The target is a stress-response A/B barrel domain-containing protein from Flavobacteriaceae, possibly one domain of it.

Target sequence: MQRRNFITGTAAAALASGILSKTVIDEIAPAKQFYNHYLLFWLKKDLTAQEVANFPQFFEELGKLPYLKSIHYGGPANSSPRKVLDNSFSYNVVMTFDSLEDLETYGKLPKHLEIVKKYSVYWDKMQVHDSVLK

Starting nanobody binder, numbered sequentially rather than by an antibody scheme: QVKLEESGGGLVQAGRSLRLSCAASEHLDNYLFTGWFRQAPGKERESVAVIFSGSGYTSYADSVKGRFTISRDNAKKTLYLQMNSLKPEDTAVYYCAAQGARFGSSMSWGQGTQVTVSS

Every structure and binding outcome here is a computational prediction, not a measurement.

Problem: Evaluate F103->A + S105->N in the starting binder: better, worse, or equivalent?

Solution: A much worse binder, by prediction. F103, in CDR3, lies against target E60, G63, I71 and Y73, while S105 only grazes target E60. The mutant cannot be placed reliably on the target. Alanine strips away the ring, a plausible cause, though the mutations are not tested separately. The starting design stays.

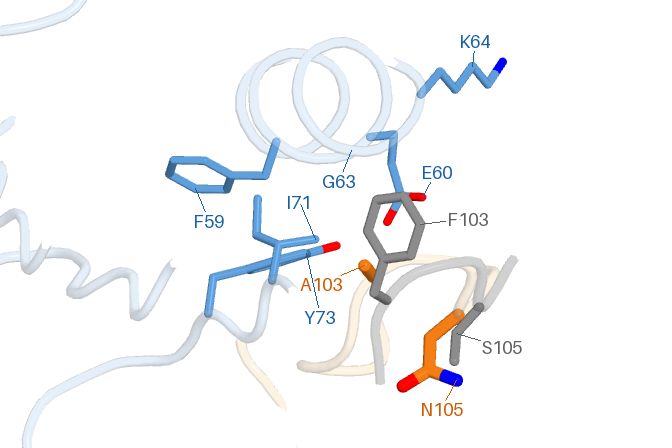
F103->A + S105->N near target E60, G63, I71 and Y73, with old side chains gray, new ones orange and target residues blue. Here and below, any dashes link polar atoms that lie close in one sampled model; the text follows the consensus of the predictions, so the two can differ.

Problem: What do F52->W + G104->L do to the predicted strength of the complex?

Solution: They weaken it greatly. F52, in CDR2, meets target V52 and Y91, and the backbone of G104, in CDR3, hydrogen-bonds to target E60. No dependable binding mode emerges for the mutant. Tryptophan may crowd its site, or leucine may disfavor a backbone shape that glycine allows. Neither is kept.

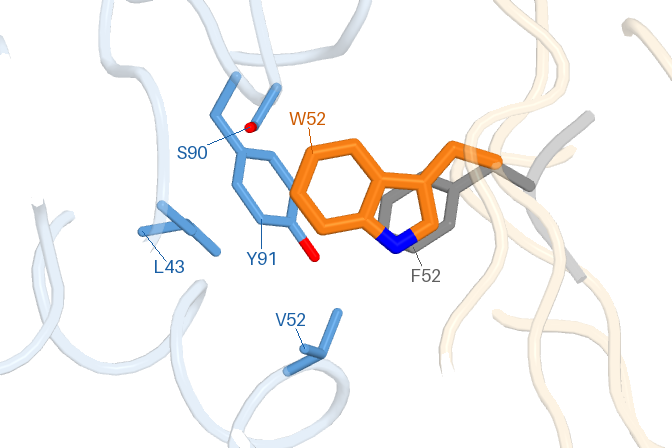
F52->W beside target L43, V52, S90 and Y91.

Problem: Suppose L32->W + V50->F were introduced into the binder. What would happen to its binding?

Solution: It is predicted to weaken sharply. L32, in CDR1, rests against target P56, Y73, G74 and Y91, and V50, in CDR2, against target V52. Both replacements stay hydrophobic but add considerable bulk, which may not fit. The mutant's placement is uncertain, and it is discarded.

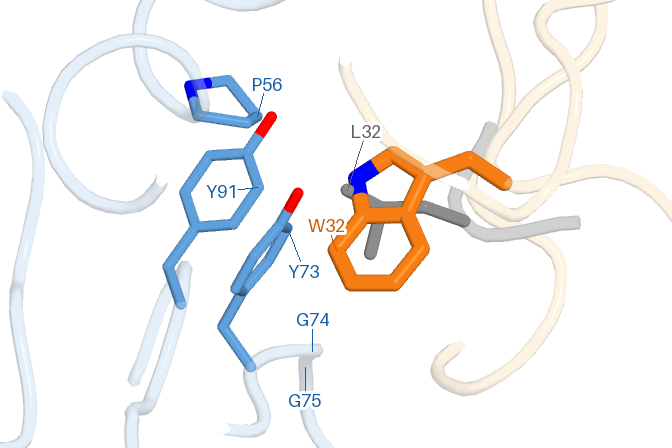
L32->W beside target P56, Y73, G74 and Y91.

Problem: Would G54->Y + F103->V be a step backward for this binder?

Solution: Yes, predicted binding worsens greatly. G54, in CDR2, just brushes target P76 and N78, so tyrosine adds a large ring close to that loop. Valine probably cannot span target E60 to Y73 as F103 does. With no trustworthy model of the complex, either could be responsible, and the starting design stands.

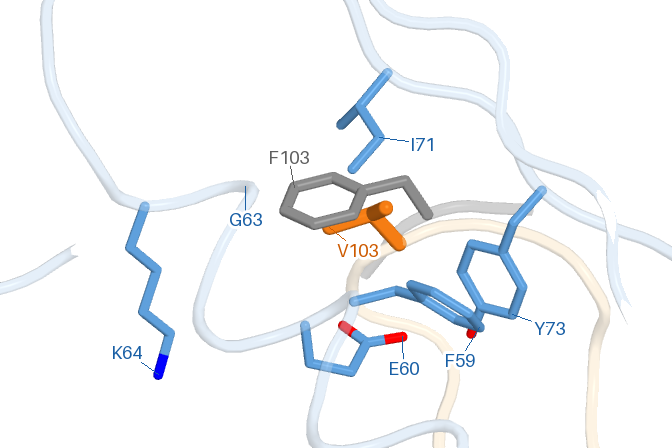
F103->V near target E60, G63, I71 and Y73.

Problem: Evaluate F103->E + G104->K: better binder, worse binder, or equivalent?

Solution: A far worse binder in the prediction. Lysine might seem a natural partner for target E60, which the G104 backbone already engages. However, glutamate at 103 would put a negative charge beside that same acid and remove the ring contacting target I71 and Y73. The mutant finds no convincing position and is dropped.

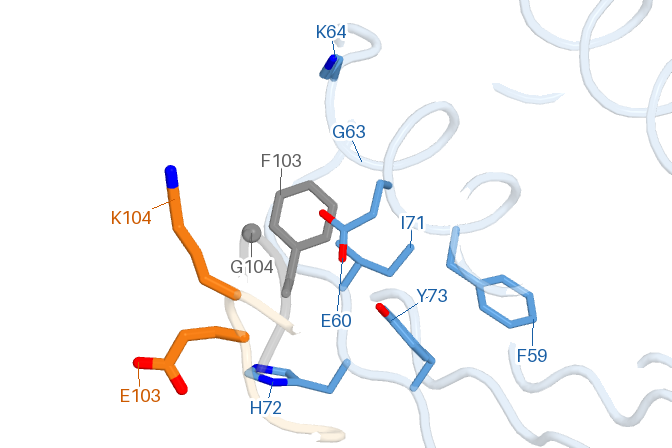
F103->E + G104->K near target E60, K64, I71 and Y73.

Problem: What do F33->Y + S59->G do to the predicted strength of the complex?

Solution: They strengthen it greatly. In CDR1, Y33 keeps the contact F33 makes with target A53 and adds a hydrogen bond to that residue's backbone. In CDR2, G59 gives up serine's hydrogen bonds to the backbone of target L47 and A49 and only skims the surface.

Nearby, binder S55 gains contact with target S90, while binder Y57 reaches target L43 and hydrogen-bonds to the K44 backbone. Some contacts fade, including binder F103 with target I71. Removing the serine side chain may let CDR2 settle more favorably, though the new hydroxyl could also contribute. This mutant becomes the best design so far.

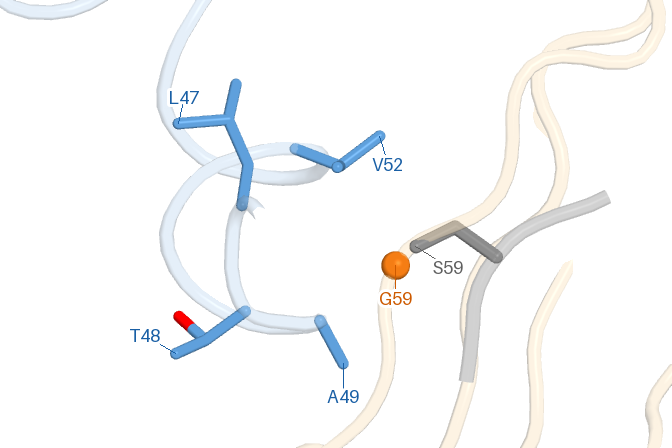
S59->G beside target L47, T48, A49 and V52.

Problem: Suppose S55->Q + G59->P were introduced. What would happen to binding?

Solution: It would probably weaken a great deal. In CDR2, S55 touches target P76 and S90, whereas Q55 keeps only P76. P59 presses on target A49 and V52 more than glycine does, but binder V50 loses those same partners and binder Y57 loses target L43. Despite gains elsewhere, the longer glutamine or rigid proline seems to unseat CDR2. Both are rejected.

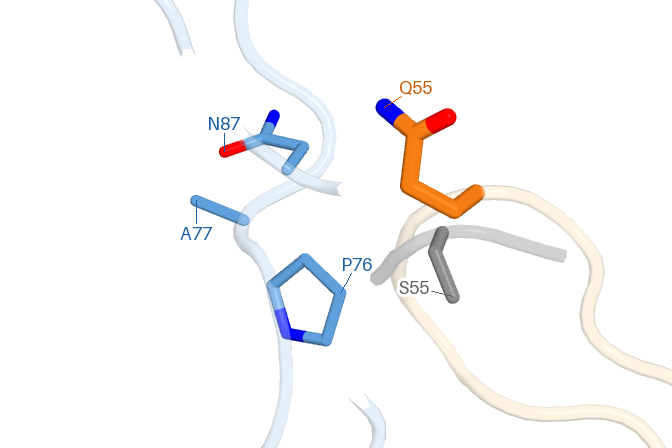
S55->Q near target P76, A77 and N87, with the old binder laid onto the new pose.

Problem: Would L32->V + F103->L be a step backward?

Solution: Yes, a large one in predicted binding. In the best design so far, L32 contacts target P56 and Y73, but V32 meets G74 and Y91 instead. L103 keeps target E60 and Y73 and gains I71, yet loses the ring's contacts with F59 and G63. Binder S55 also leaves target P76 and S90. Shape appears to matter beyond hydrophobicity, and neither mutation is kept.

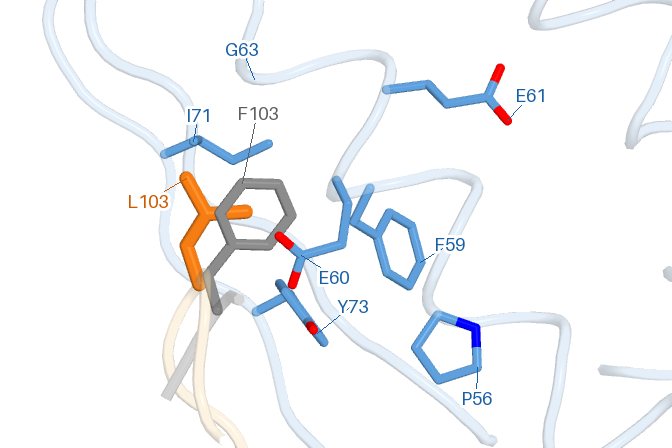
F103->L among target F59, E60, G63, I71 and Y73.

Problem: Evaluate G59->S + S106->G: better binder, worse binder, or equivalent?

Solution: A worse binder, as modelled. Serine restores the hydrogen bonds to the backbone of target L47 and A49, but binder V50 loses target A49 and binder S55 loses target P76 and S90. Position 106, in CDR3, has no stable contact either way. This suggests that the serine's bonds cost CDR2 its fit, although added flexibility at 106 could also matter. G59 and S106 stay.

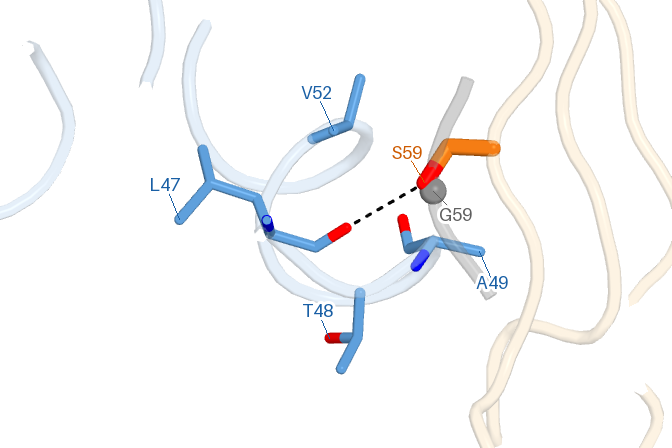
G59->S beside target L47, T48, A49 and V52.

Problem: What do D29->P + L32->I do to the predicted strength of the complex?

Solution: They weaken it severely. Both sit in CDR1, where D29 grazes target N78 and L32 leans on target P56 and Y73. Proline restricts the backbone, and isoleucine branches closer to it than leucine does, so either might distort the loop. No reliable complex is obtained, and the mutant is set aside.

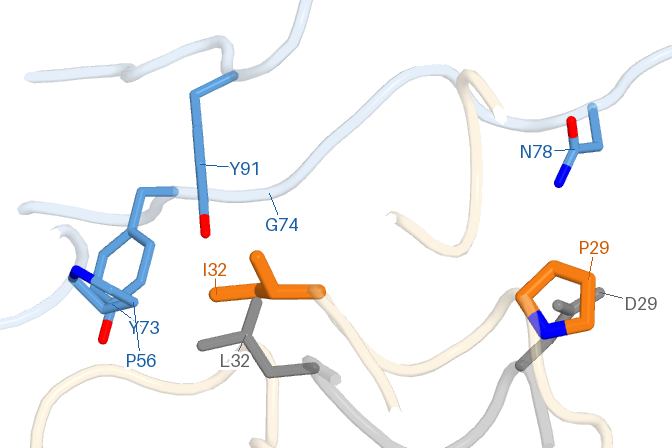
L32->I + D29->P near target P56, Y73, N78 and Y91.

Problem: Suppose L32->F + G59->I were introduced. What would happen to binding?

Solution: It is expected to fall steeply. Phenylalanine puts a ring where leucine meets target P56 and Y73. Isoleucine adds a branched side chain where glycine skims target L47, T48, A49 and V52. Crowding at either site is plausible, but the mutant's position is too uncertain to tell. Neither goes forward.

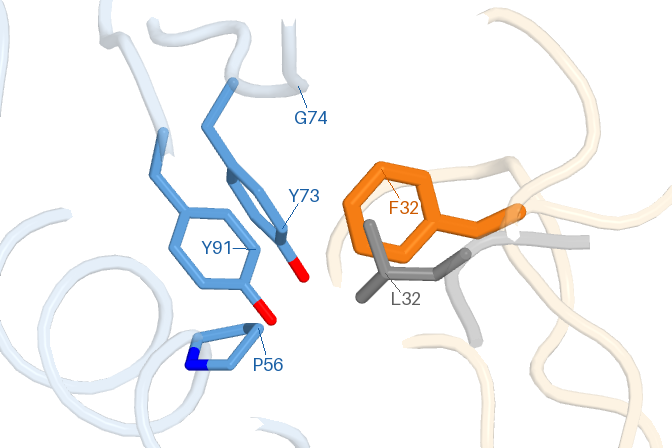
L32->F beside target P56, Y73, G74 and Y91.

Problem: Would V50->A + F103->I be a step backward?

Solution: Yes, predicted binding is far worse. V50 contacts target A49 and V52, and F103 covers target F59, E60, G63 and Y73. Both replacements are smaller and probably leave less nonpolar surface to bury. The mutant settles into no credible arrangement, so the best design so far is unchanged.

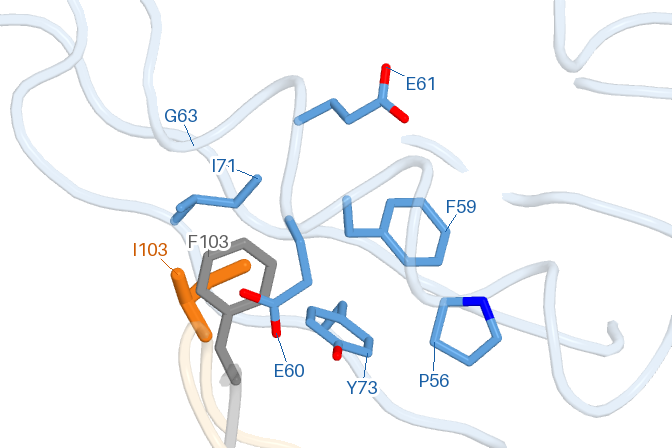
F103->I near target F59, E60, G63 and Y73.

Problem: Evaluate F52->Y + T58->V: better binder, worse binder, or equivalent?

Solution: A better binder, by prediction. F52 at this point lies against target G74, G75, S90 and Y91. Y52 keeps Y91, turns to target L43 and V52, and hydrogen-bonds to the V52 backbone. Position 58, also in CDR2, only brushes target V52 as threonine or valine.

Binder Y33 gains target P56 and binder V50 gains A53, while F103 trades target F59 and Y73 for I71. The new seating of residue 52 may explain the gain, but valine's share is unknown. This is now the best design so far.

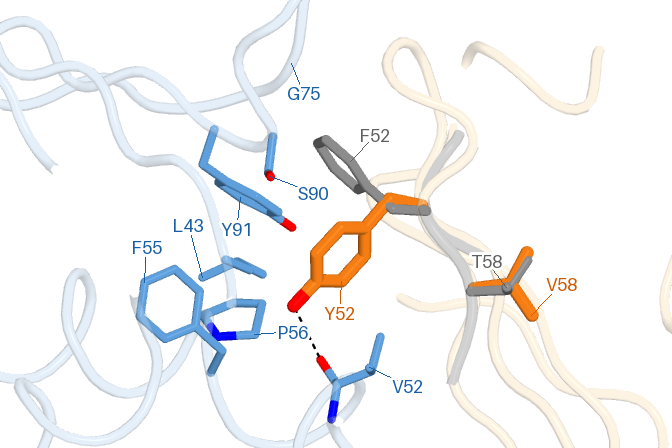
F52->Y + T58->V near target L43, V52, S90 and Y91.

Problem: What do Y33->F + Y52->L do to the predicted strength of the complex?

Solution: They strengthen it. F33 keeps target A53 and P56 but loses the hydrogen bond to the A53 backbone. L52 keeps target V52 and Y91 but loses L43 and the bond to the V52 backbone. Meanwhile, binder Y57 gains a hydrogen bond to the backbone of target L47.

Evidently neither hydroxyl is essential. Nonpolar contact may suffice at both sites, sparing the cost of pulling polar groups out of water. This mutant takes over as the best design so far.

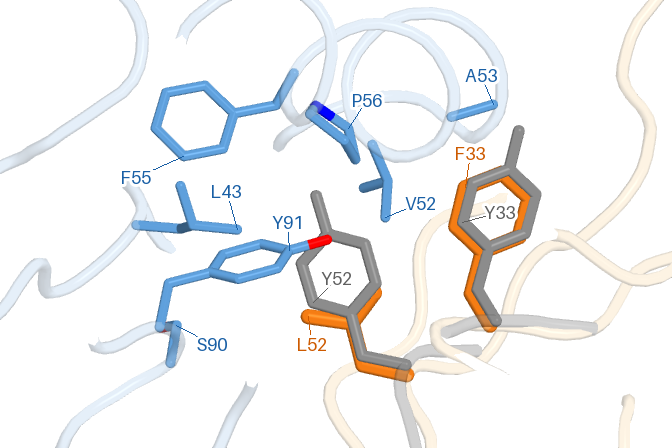
Y52->L + Y33->F near target V52, A53, P56 and Y91.

Problem: Suppose L32->W + L52->W were introduced. What would happen to binding?

Solution: It would likely weaken drastically. Both leucines touch target Y91, with L32 also meeting target P56 and Y73, and L52 meeting target V52. Two tryptophans may be too much for these adjoining sites. The mutant has no well-defined place on the target, and the leucines remain.

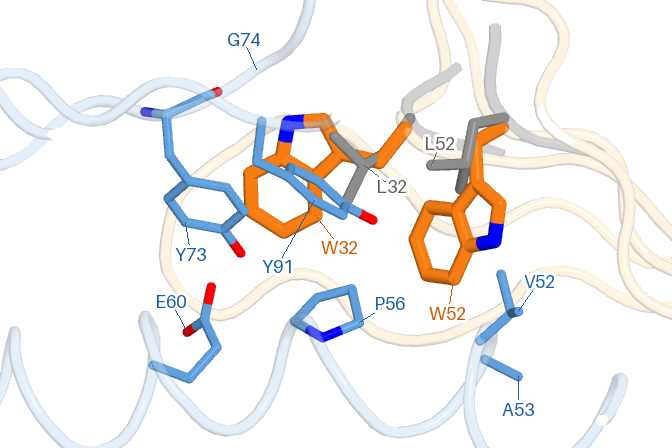
L32->W + L52->W near target V52, P56, Y73 and Y91, with the mutant laid onto the earlier design's pose.

Problem: Would L32->I + L52->Y be a step backward?

Solution: Yes, modelled binding worsens greatly. I32 keeps target Y73 and Y91 but exchanges P56 for G74. Y52 retains leucine's partners, adds target L43, and hydrogen-bonds to target Y91 and the V52 backbone. Since Y52 has already appeared in an improved design, suspicion falls on isoleucine and the lost P56 contact, though this is not isolated. The mutant is dropped.

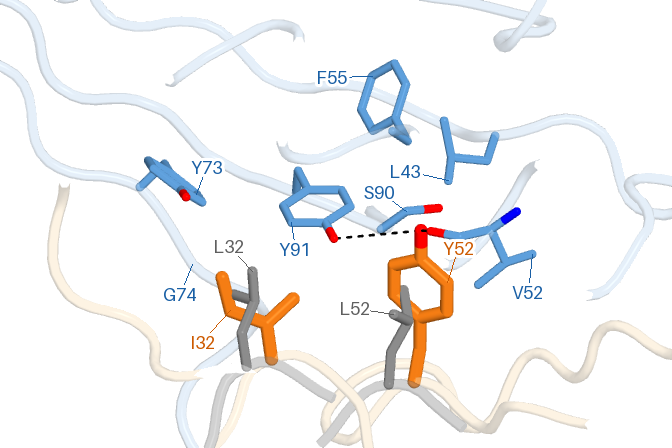
L52->Y + L32->I near target L43, V52, Y73 and Y91.

Problem: Evaluate G54->N + Y57->H: better binder, worse binder, or equivalent?

Solution: About equivalent, as predicted. Where glycine only grazes the target, N54 contacts target G75 and P76 and forms hydrogen bonds with P76 and N78. The smaller H57 keeps target L43 and the bond to the K44 backbone, but loses tyrosine's contacts with target L47 and V52 and its bonds to the K45 and L47 backbone. Gains and losses may cancel, and the best design so far stays.

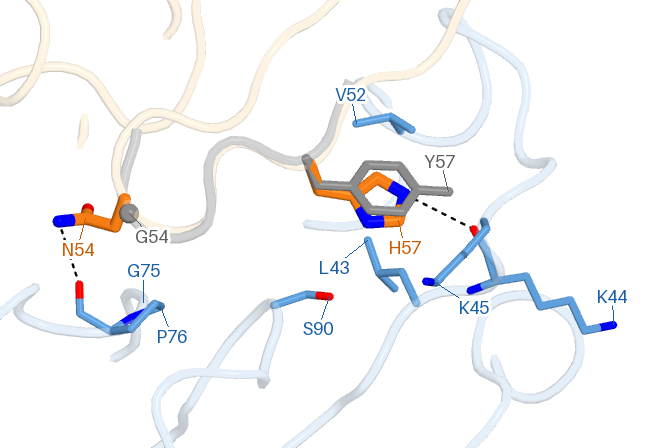
Y57->H + G54->N near target L43, K44, K45, G75 and P76.

Problem: What do L32->D + G104->Y do to the predicted strength of the complex?

Solution: They weaken it greatly. D32 hydrogen-bonds to target Y91 but gives up leucine's nonpolar contacts with target P56, Y73 and Y91. Y104 lies against target E60 without glycine's backbone hydrogen bond. Binder F33 also loses target P56, and F103 loses G63 and I71. A charge on a hydrophobic patch and a disturbed CDR3 are both plausible causes. Neither mutation is kept.

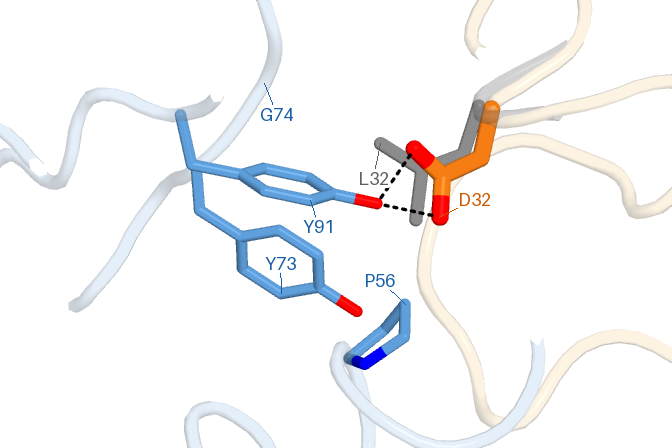
L32->D beside target P56, Y73, G74 and Y91.

The best design overall carries F52->L + T58->V + S59->G relative to the start. It is predicted to bind far better, with a confidently modelled interface.

Final sequence: QVKLEESGGGLVQAGRSLRLSCAASEHLDNYLFTGWFRQAPGKERESVAVILSGSGYVGYADSVKGRFTISRDNAKKTLYLQMNSLKPEDTAVYYCAAQGARFGSSMSWGQGTQVTVSS

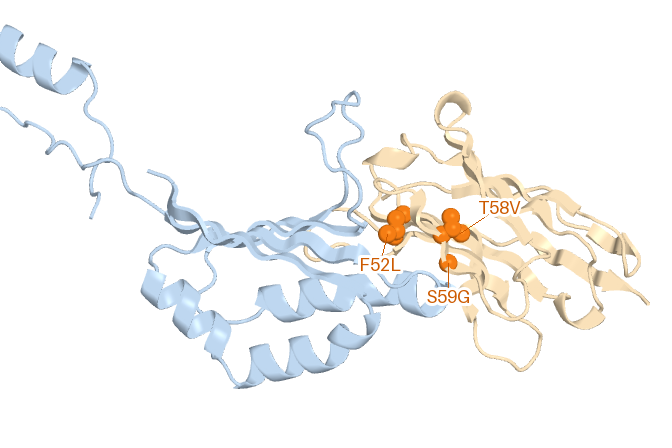
The whole final complex, with the target pale blue, the binder pale orange and side chains that differ from the start as orange spheres.

The predictions favor closely fitted nonpolar side chains on this target: binder L32 against target P56, Y73 and Y91, binder F33 against A53 and P56, and binder F103 against E60, G63, I71 and Y73. In CDR2 they favor V50 against target A49 and V52, and leucine at 52 against target V52 and Y91, with tyrosine also workable there.

The favored polar contacts mostly involve backbone atoms. Binder Y57 bonds to the backbone of target K44, K45 and L47, framework Y60 pairs backbone to backbone with target A49, and the binder's G104 backbone bonds to target E60. Glycine appears to suit position 59, and a small serine suits 55, beside target P76. N54 with H57 is tolerated, while contacts do not explain any role for V58.

The predictions argue against replacing L32, F103 or G104, resizing V50, placing tryptophan at 52, or adding a side chain at 59. Because every mutant carries two mutations, these preferences are inferred from patterns, and they suggest valuing overall fit above any single extra hydrogen bond.